# Shaping a minibinder for a bS18 acetyltransferase

The surface this binder covers runs from a helix across neighbouring strands and loops, mixing aromatic and aliphatic side chains with several acidic ones. It belongs to the [ribosomal protein bS18]-alanine N-acetyltransferase of an unclassified Zixibacteria organism, and the sequence shown may be just one domain.

Target sequence: MPDLVEKLTIKNMQPEDVDEVVAIEKQSFSDPWSKENFLAELDLPFSWVWVAKIKNQLTGYCCCWEIEGELQIANLAVHPKFRNQELGRKILQEILNRACQRKVKKVTLEVRESNQFGLKLYYAFGFTEIGRRKRYYQKPVEDGLILAKILE

Starting binder, 91 residues: DEEEEAVRAASRLVIKTLRALAIMLKSPIKRPFTPDFMRRVGRLLKKAVRKYGSRVLTDELLDAMDEFEEVADGAQRAAFEELFDYVRANA

Folding the sequences together gives this model.
């Protein structure tokens, strides 16, 4: 079990990764980002767009936006076959490690109220709820929680 | 030369950013594009434009601004107002 996580490599997402990312996205979210959306992220100068791979198999990905000392985690997902193997924790830890290296002061994200796995993960990393957006998500309609972590 | 490449890079940065945002705003999927976040993006782009002045102000940049404004809501347009006013006043 630790051997899989120890072999995880996190790299910048490339255009050729995007079809596989979209396939995972559609399996992971009822309101998935499109291929066009992921390709657009690659063009943003403030975006961190990463894939996580084990022996060239795509296991997860994230998209974060860093501007003026603040970071937003816009998307974070793990391939269904690799869930419950701590890969989400590893990706999140790497996000926070780089945020600290870059002197980011605050990390925020929004998550479906019903996403128990995501919430447990974020709370374990010291995120706290700072707000709520009523009926923010669609398909189905659901509140979104706004979480934040202050970095030193 | 190095200066001309820097001007082209700044122009590309602004154009690509506006177009990528327009693509994302057309999506029905909610994004954490708070007014404060959008103002920060606007400051980033304005800094790039003001550094080189009129040399980064191209027809393509004006097109990208129009494309963005077509899909942005009032709060999103307001967040970029200073940038767009600057570009149009100096174009």
């Amino acid at each position: 079990m630790p051997d899989l996580v120890e072999k995880l490599t996190i790299k910048n997402m490339q255009p050729e990764d995007v079809d596989e990312v979209v396939a995972i996205e559609k399996q992971s979210f009822s309101d998935p980002w499109s291929k066009e959306n992921f390709l657009a992220e690659l063009d943003l100068p403030f975006s961190w767009v990463w894939v996580a791979k084990i022996k060239n198999q795509l296991t997860g990905y994230c998209c974060c936006w860093e501007i003026e000392g603040e970071l937003q985690i816009a998307n974070l997902a793990v391939h269904p076959k690799f869930r419950n193997q701590e890969l989400g924790r590893k990706i999140l830890q790497e996000i926070l490690n780089r945020a600290c290296q870059r002197k980011v002061k605050k990390v925020t994200l929004e998550v479906r109220e019903s996403n128990q796995f995501g919430l447990k993960l974020y709370y374990a990393f010291g995120f706290t709820e700072i707000g709520r957006r009523k009926r923010y998500y669609q398909k189905p309609v659901e509140d979104g929680l706004i979480l934040a972590k202050i970095l030193e | 030369d190095e200066e001309e490449e820097a001007v082209r890079a700044a122009s590309r940065l602004v154009i690509k950013t506006l177009r990528a945002l327009a693509i994302m705003l057309k999506s029905p999927i909610k994004r954490p594009f708070t007014p404060d976040f959008m103002r920060r993006v606007g400051r980033l782009l304005k800094k790039a434009v003001r550094k080189y002045g009129s040399r980064v102000l191209t027809d393509e940049l004006l097109d990208a601004m129009d494309e963005f404004e077509e899909v942005a809501d009032g709060a999103q347009r307001a967040a970029f107002e200073e940038l767009f006013d600057y570009v149009r006043a100096n174009a």

All structures and binding effects here are computed predictions, not experimental measurements. The binder meets the target through helix 1, helix 2 and the loop between them. Each trial makes replacements in the working design, the best binder so far, and is compared with it.

## 1. Proline in the loop

What does P32->K do in the binder's loop? Predicted affinity rises sharply, and this becomes the working design. Proline rests against target W65 and Q72. Lysine keeps W65, reaches A74, forms a salt bridge with E110 and hydrogen-bonds to Y136. Its long chain probably suits the site by lying along the aromatic ring while delivering a positive charge to the glutamate.

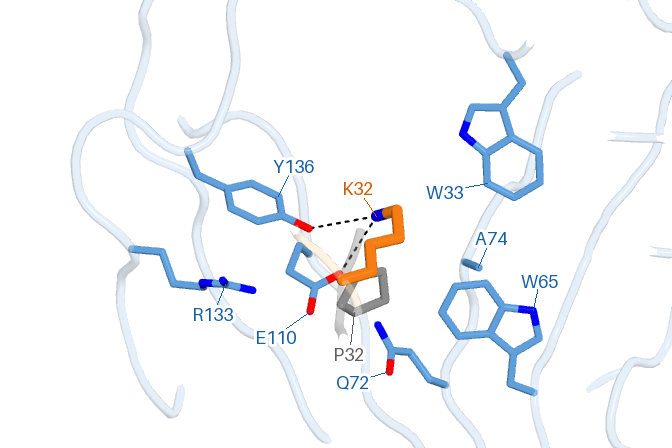
P32->K near target W65, A74, E110 and Y136, with the old side chain gray, the new one orange and target residues blue. Each close-up shows one of several predicted models, with close polar atoms joined by dashes; some don't hold up in repeat predictions, and the text doesn't count them.

## 2. Hydrophobic side chains on both helices

How does the binder respond to I23->F/R40->M/L44->F? The predicted effect is strongly negative, so the working design stands. Binder F44 gains packing on target P45 and I67, but F23 loses target A40. Methionine at 40 gives up arginine's salt bridge to E70 and its contact with E68. Removing charge beside these acids is a plausible cost, though it is not tested alone.

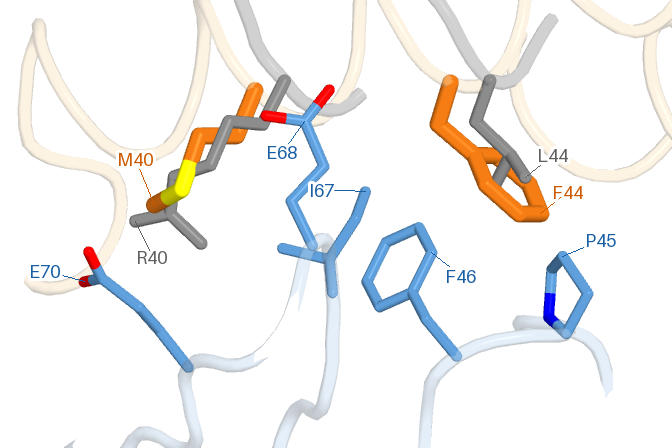
R40->M and L44->F near target P45, F46, I67, E68 and E70.

## 3. An acid and an aromatic in the loop

What follows from M24->L/I29->D/K32->Y? The combination is predicted to impair binding severely and is dropped. Binder L24 retains methionine's contacts on the target helix. D29, however, leaves target W33, N37 and W65 and sits near the like-charged D31, while Y32 cannot form lysine's salt bridge to E110. Either loop replacement could be responsible.

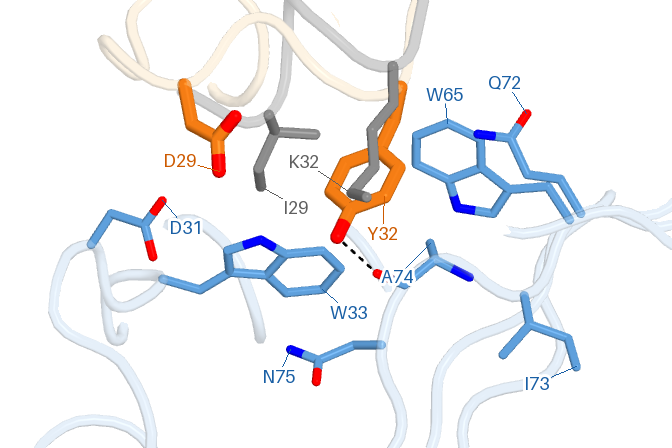
K32->Y and I29->D near target D31, W33, W65 and A74.

## 4. A hydroxyl on helix 2

Does F37->Y make a difference? Predicted affinity is essentially unchanged, and the working design keeps phenylalanine. Tyrosine still lies against target W65 and I67, although contact with F46 disappears. The ring appears to provide enough packing with or without the hydroxyl.

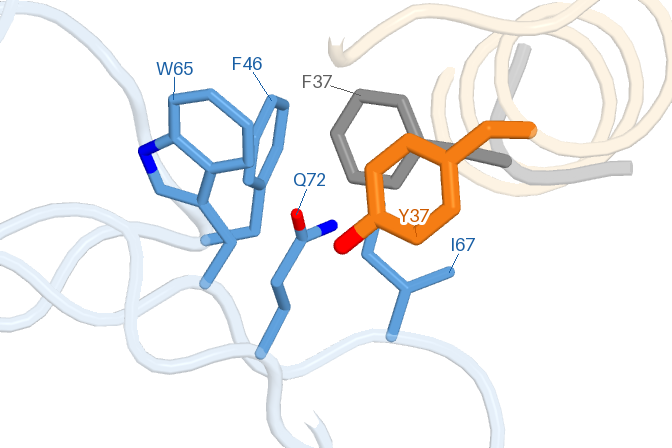
F37->Y among target F46, W65 and I67.

## 5. Helix 1 and a loop ring

What comes of L13->M/K16->N/F33->V? The predicted effect is neutral, and none is adopted. On helix 1, M13 and N16 keep their predecessors' contacts with target P45 and D43. In the loop, valine loses phenylalanine's hold on target W65, while binder S27 and R31 gain hydrogen bonds that may compensate.

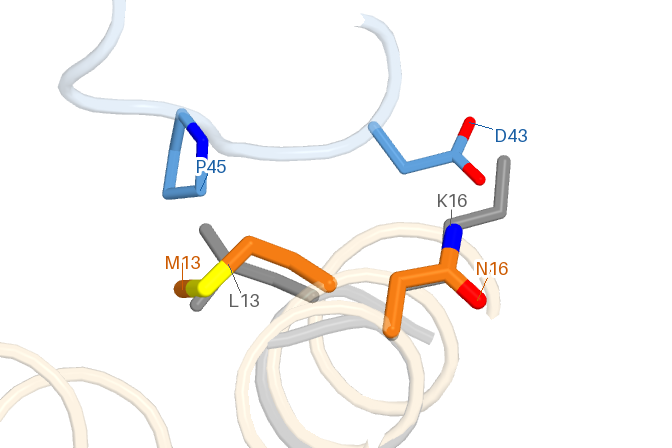
L13->M and K16->N beside target P45 and D43.

## 6. Proline in helix 1

How does I23->P fare? Predicted affinity holds level, so isoleucine stays. Proline touches target E36 but no longer A40, and binder K16 gains a salt bridge to D43. Proline often disrupts helices, but this position lies near the helix's end, which may limit the cost.

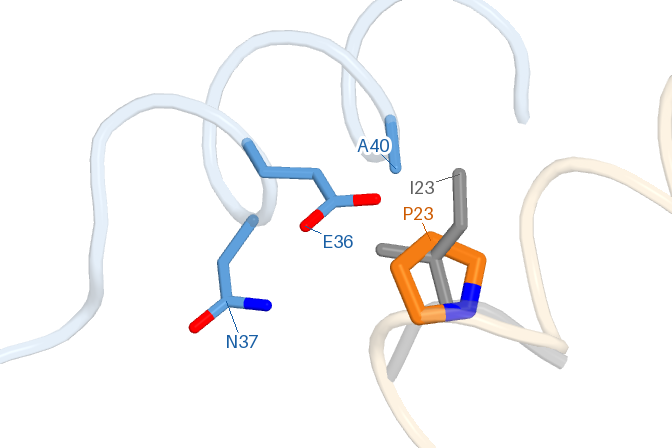
I23->P facing target E36, N37 and A40.

## 7. Histidines in the loop and helix 2

What happens with F33->H/R40->H/R43->H? Predicted affinity falls steeply, and the set is discarded. Binder H33 still meets target W65, but the salt bridges from R40 to E70 and from R43 to E68 vanish, and the binder shifts on the target. Histidine is shorter than arginine and mostly uncharged at neutral pH, so it is probably a poor partner for these glutamates.

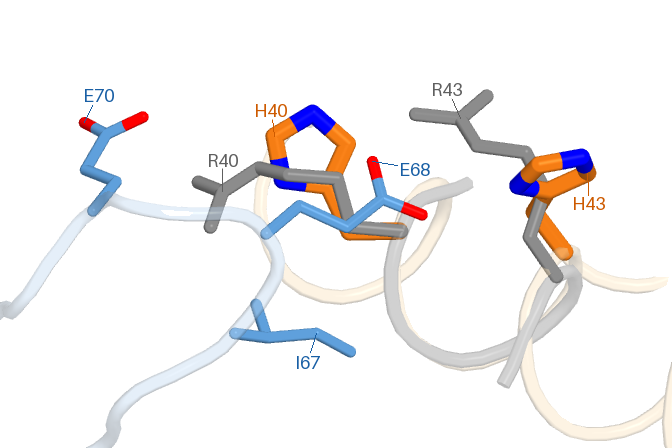
R40->H and R43->H near target I67, E68 and E70.

## 8. Rearranging the loop's charges

What is the result of I29->D/R31->K/K32->Y? The predicted effect is strongly negative, leaving the working design as it is. Binder D29 retains only target W33. K31 has no stable contact, whereas arginine makes backbone hydrogen bonds with R133 and Y136. Y32 touches Y136, but the E110 salt bridge is gone. The loop seems to lose its grip broadly, and the blame cannot be divided.

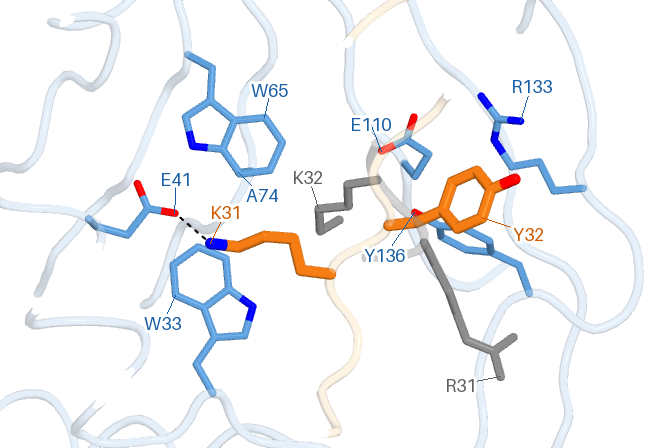
K32->Y and R31->K near target W65, E110, R133 and Y136.

## 9. Serine in the loop

What does I29->S do by itself? It is predicted to impair binding greatly and is not kept. Serine touches target D31 in place of W33, N37 and W65. Binder R31 also loses its hydrogen bonds to R133 and Y136, and K32 leaves W65. In this version of the loop, isoleucine may help hold its neighbours in position.

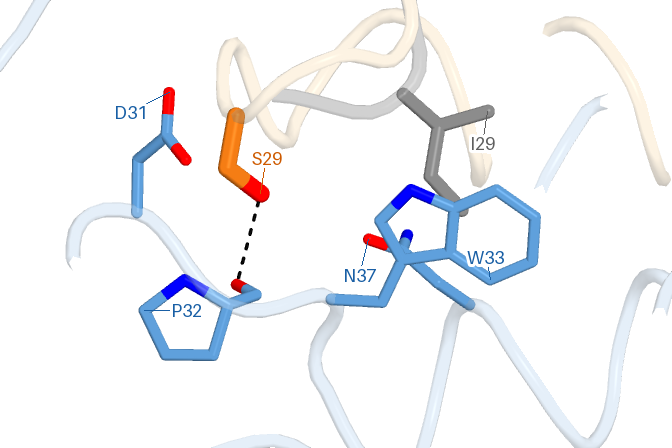
I29->S near target D31, W33 and N37, with the old binder laid onto the new pose.

## 10. More bulk on helix 1

Where does K16->R/A20->L/M24->F lead? Predicted affinity falls, and the working design is retained. Binder L20 adds contact with target D43 and F24 with N37, but R16 only grazes D43. Binder T17 and I23 lose target P45 and A40, respectively. The larger side chains may hold the helix away from the surface.

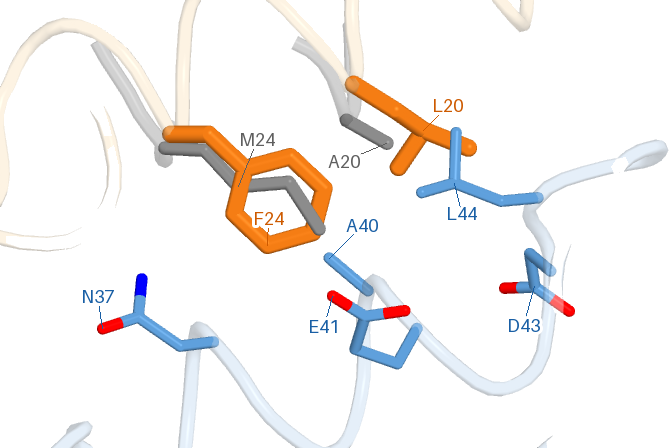
M24->F and A20->L against target N37, A40, E41, D43 and L44.

## 11. Polar groups on the helix faces

What is the effect of A20->Y/I23->H/V41->E? The predicted effect is strongly negative, and the variant is rejected. It has no reliable modelled pose, so only the old contacts offer clues. Tyrosine may crowd the space alanine occupies against target A40 and L44. Histidine replaces isoleucine beside E36 and A40, and glutamate would put a charge against the hydrophobic F46 and I67.

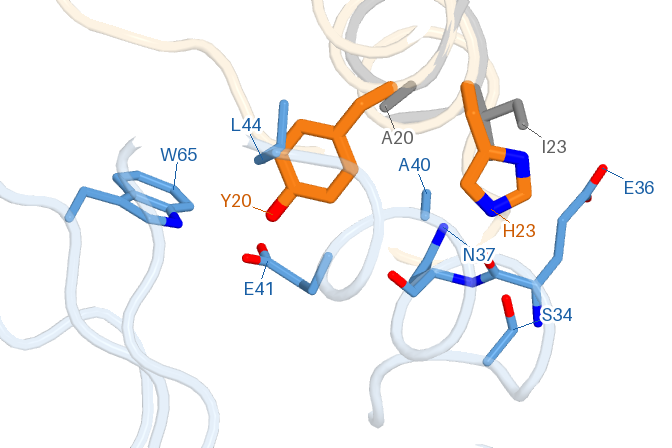
A20->Y and I23->H near target E36, A40 and L44, with the variant laid onto the earlier design's pose.

## 12. Rings near the start of the loop

How does I23->F/S27->Y/V41->I turn out? Predicted affinity drops sharply, and the replacements are set aside. Binder I41 keeps valine's contacts with target F46 and I67. F23 loses target A40, and Y27 makes a backbone hydrogen bond with N37. Binder R31 lets go of R133 and Y136, suggesting a disturbed loop.

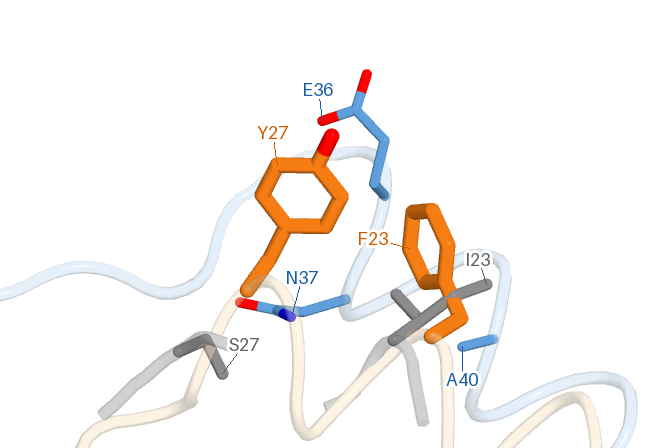
I23->F and S27->Y beside target E36, N37 and A40.

## 13. Familiar replacements in a new combination

What happens when I29->S/R31->K/V41->I come together? They are predicted to improve binding, and all three enter the working design. Serine now hydrogen-bonds to target W33, which binder M24 and P28 also contact. K31 makes backbone hydrogen bonds with R133 and R135 and lies against Y136, while I41 covers F46 and I67.

Each replacement has appeared in a much poorer variant, serine even on its own. Their effects seem to depend on one another, perhaps through the loop's shape, and none can claim the gain alone.

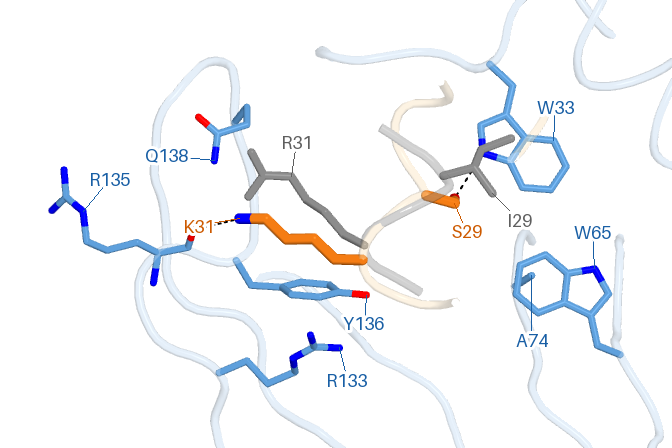
R31->K and I29->S near target W33, R133, R135 and Y136.

## 14. Threonine in the loop

What does T34->I bring? It is predicted to impair binding heavily, so threonine stays. Threonine only brushes target R133, whereas isoleucine presses against Q72 and E110. A nonpolar group may be unwelcome beside these polar residues. Packing also disappears elsewhere, including between binder P28 and target W33.

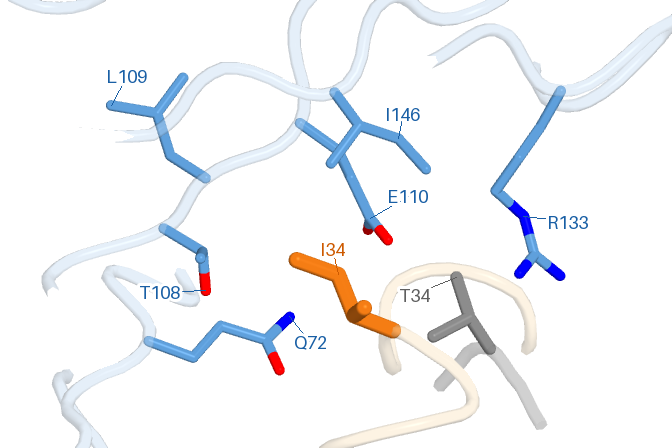
T34->I near target Q72, E110 and R133, with the old binder laid onto the new pose.

## 15. Leucine in the loop

How does F33->L affect the complex? Predicted affinity falls a long way, and phenylalanine is kept. Leucine still touches target W65, but binder M24 moves from W33 and N37 to L44 and W65. The contacts do not fully explain the loss. Valine was tolerated here in trial 5, with other replacements and the earlier loop, so a ring is not always required.

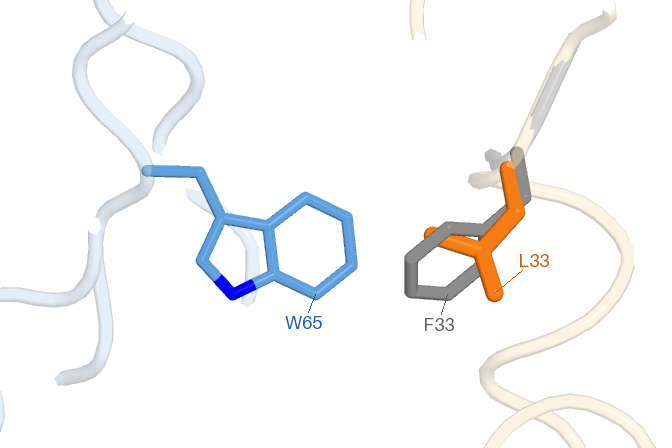
F33->L beside target W65.

## What this target wants

The best design overall comes from trial 13. It carries I29->S/R31->K/P32->K/V41->I, has a confidently modelled interface and is predicted to bind far better than the starting binder.

Final binder: DEEEEAVRAASRLVIKTLRALAIMLKSPSKKKFTPDFMRRIGRLLKKAVRKYGSRVLTDELLDAMDEFEEVADGAQRAAFEELFDYVRANA

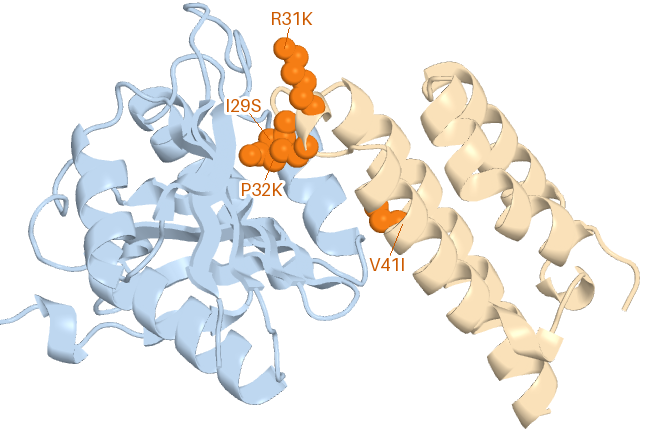
The whole final complex, with the target pale blue, the binder pale orange and side chains that differ from the start as orange spheres.

The predictions most clearly favor lysine at binder position 32, lying along target W65 and pairing with E110. Around it, they favor S29 against target W33 and K31 against R133, R135 and Y136, adopted together with I41. In that setting, binder F33 and T34 are best left alone.

On helix 2, the models favor hydrophobic side chains at 37 and 41 over target F46 and I67, with either phenylalanine or tyrosine at 37. Arginines at 40 and 43 complement target E68 and E70. On helix 1, they favor a small residue at 20 and methionine at 24 against the target helix, while 13, 16 and 23 tolerate some change.

The predictions disfavor combinations that remove positive charge at binder positions 32, 40 or 43, place an acid at 29 or 41, or add bulk at 20, although these changes are never tested singly. Above all, they favor judging the loop as a unit, because the same replacement can fare very differently beside different neighbours.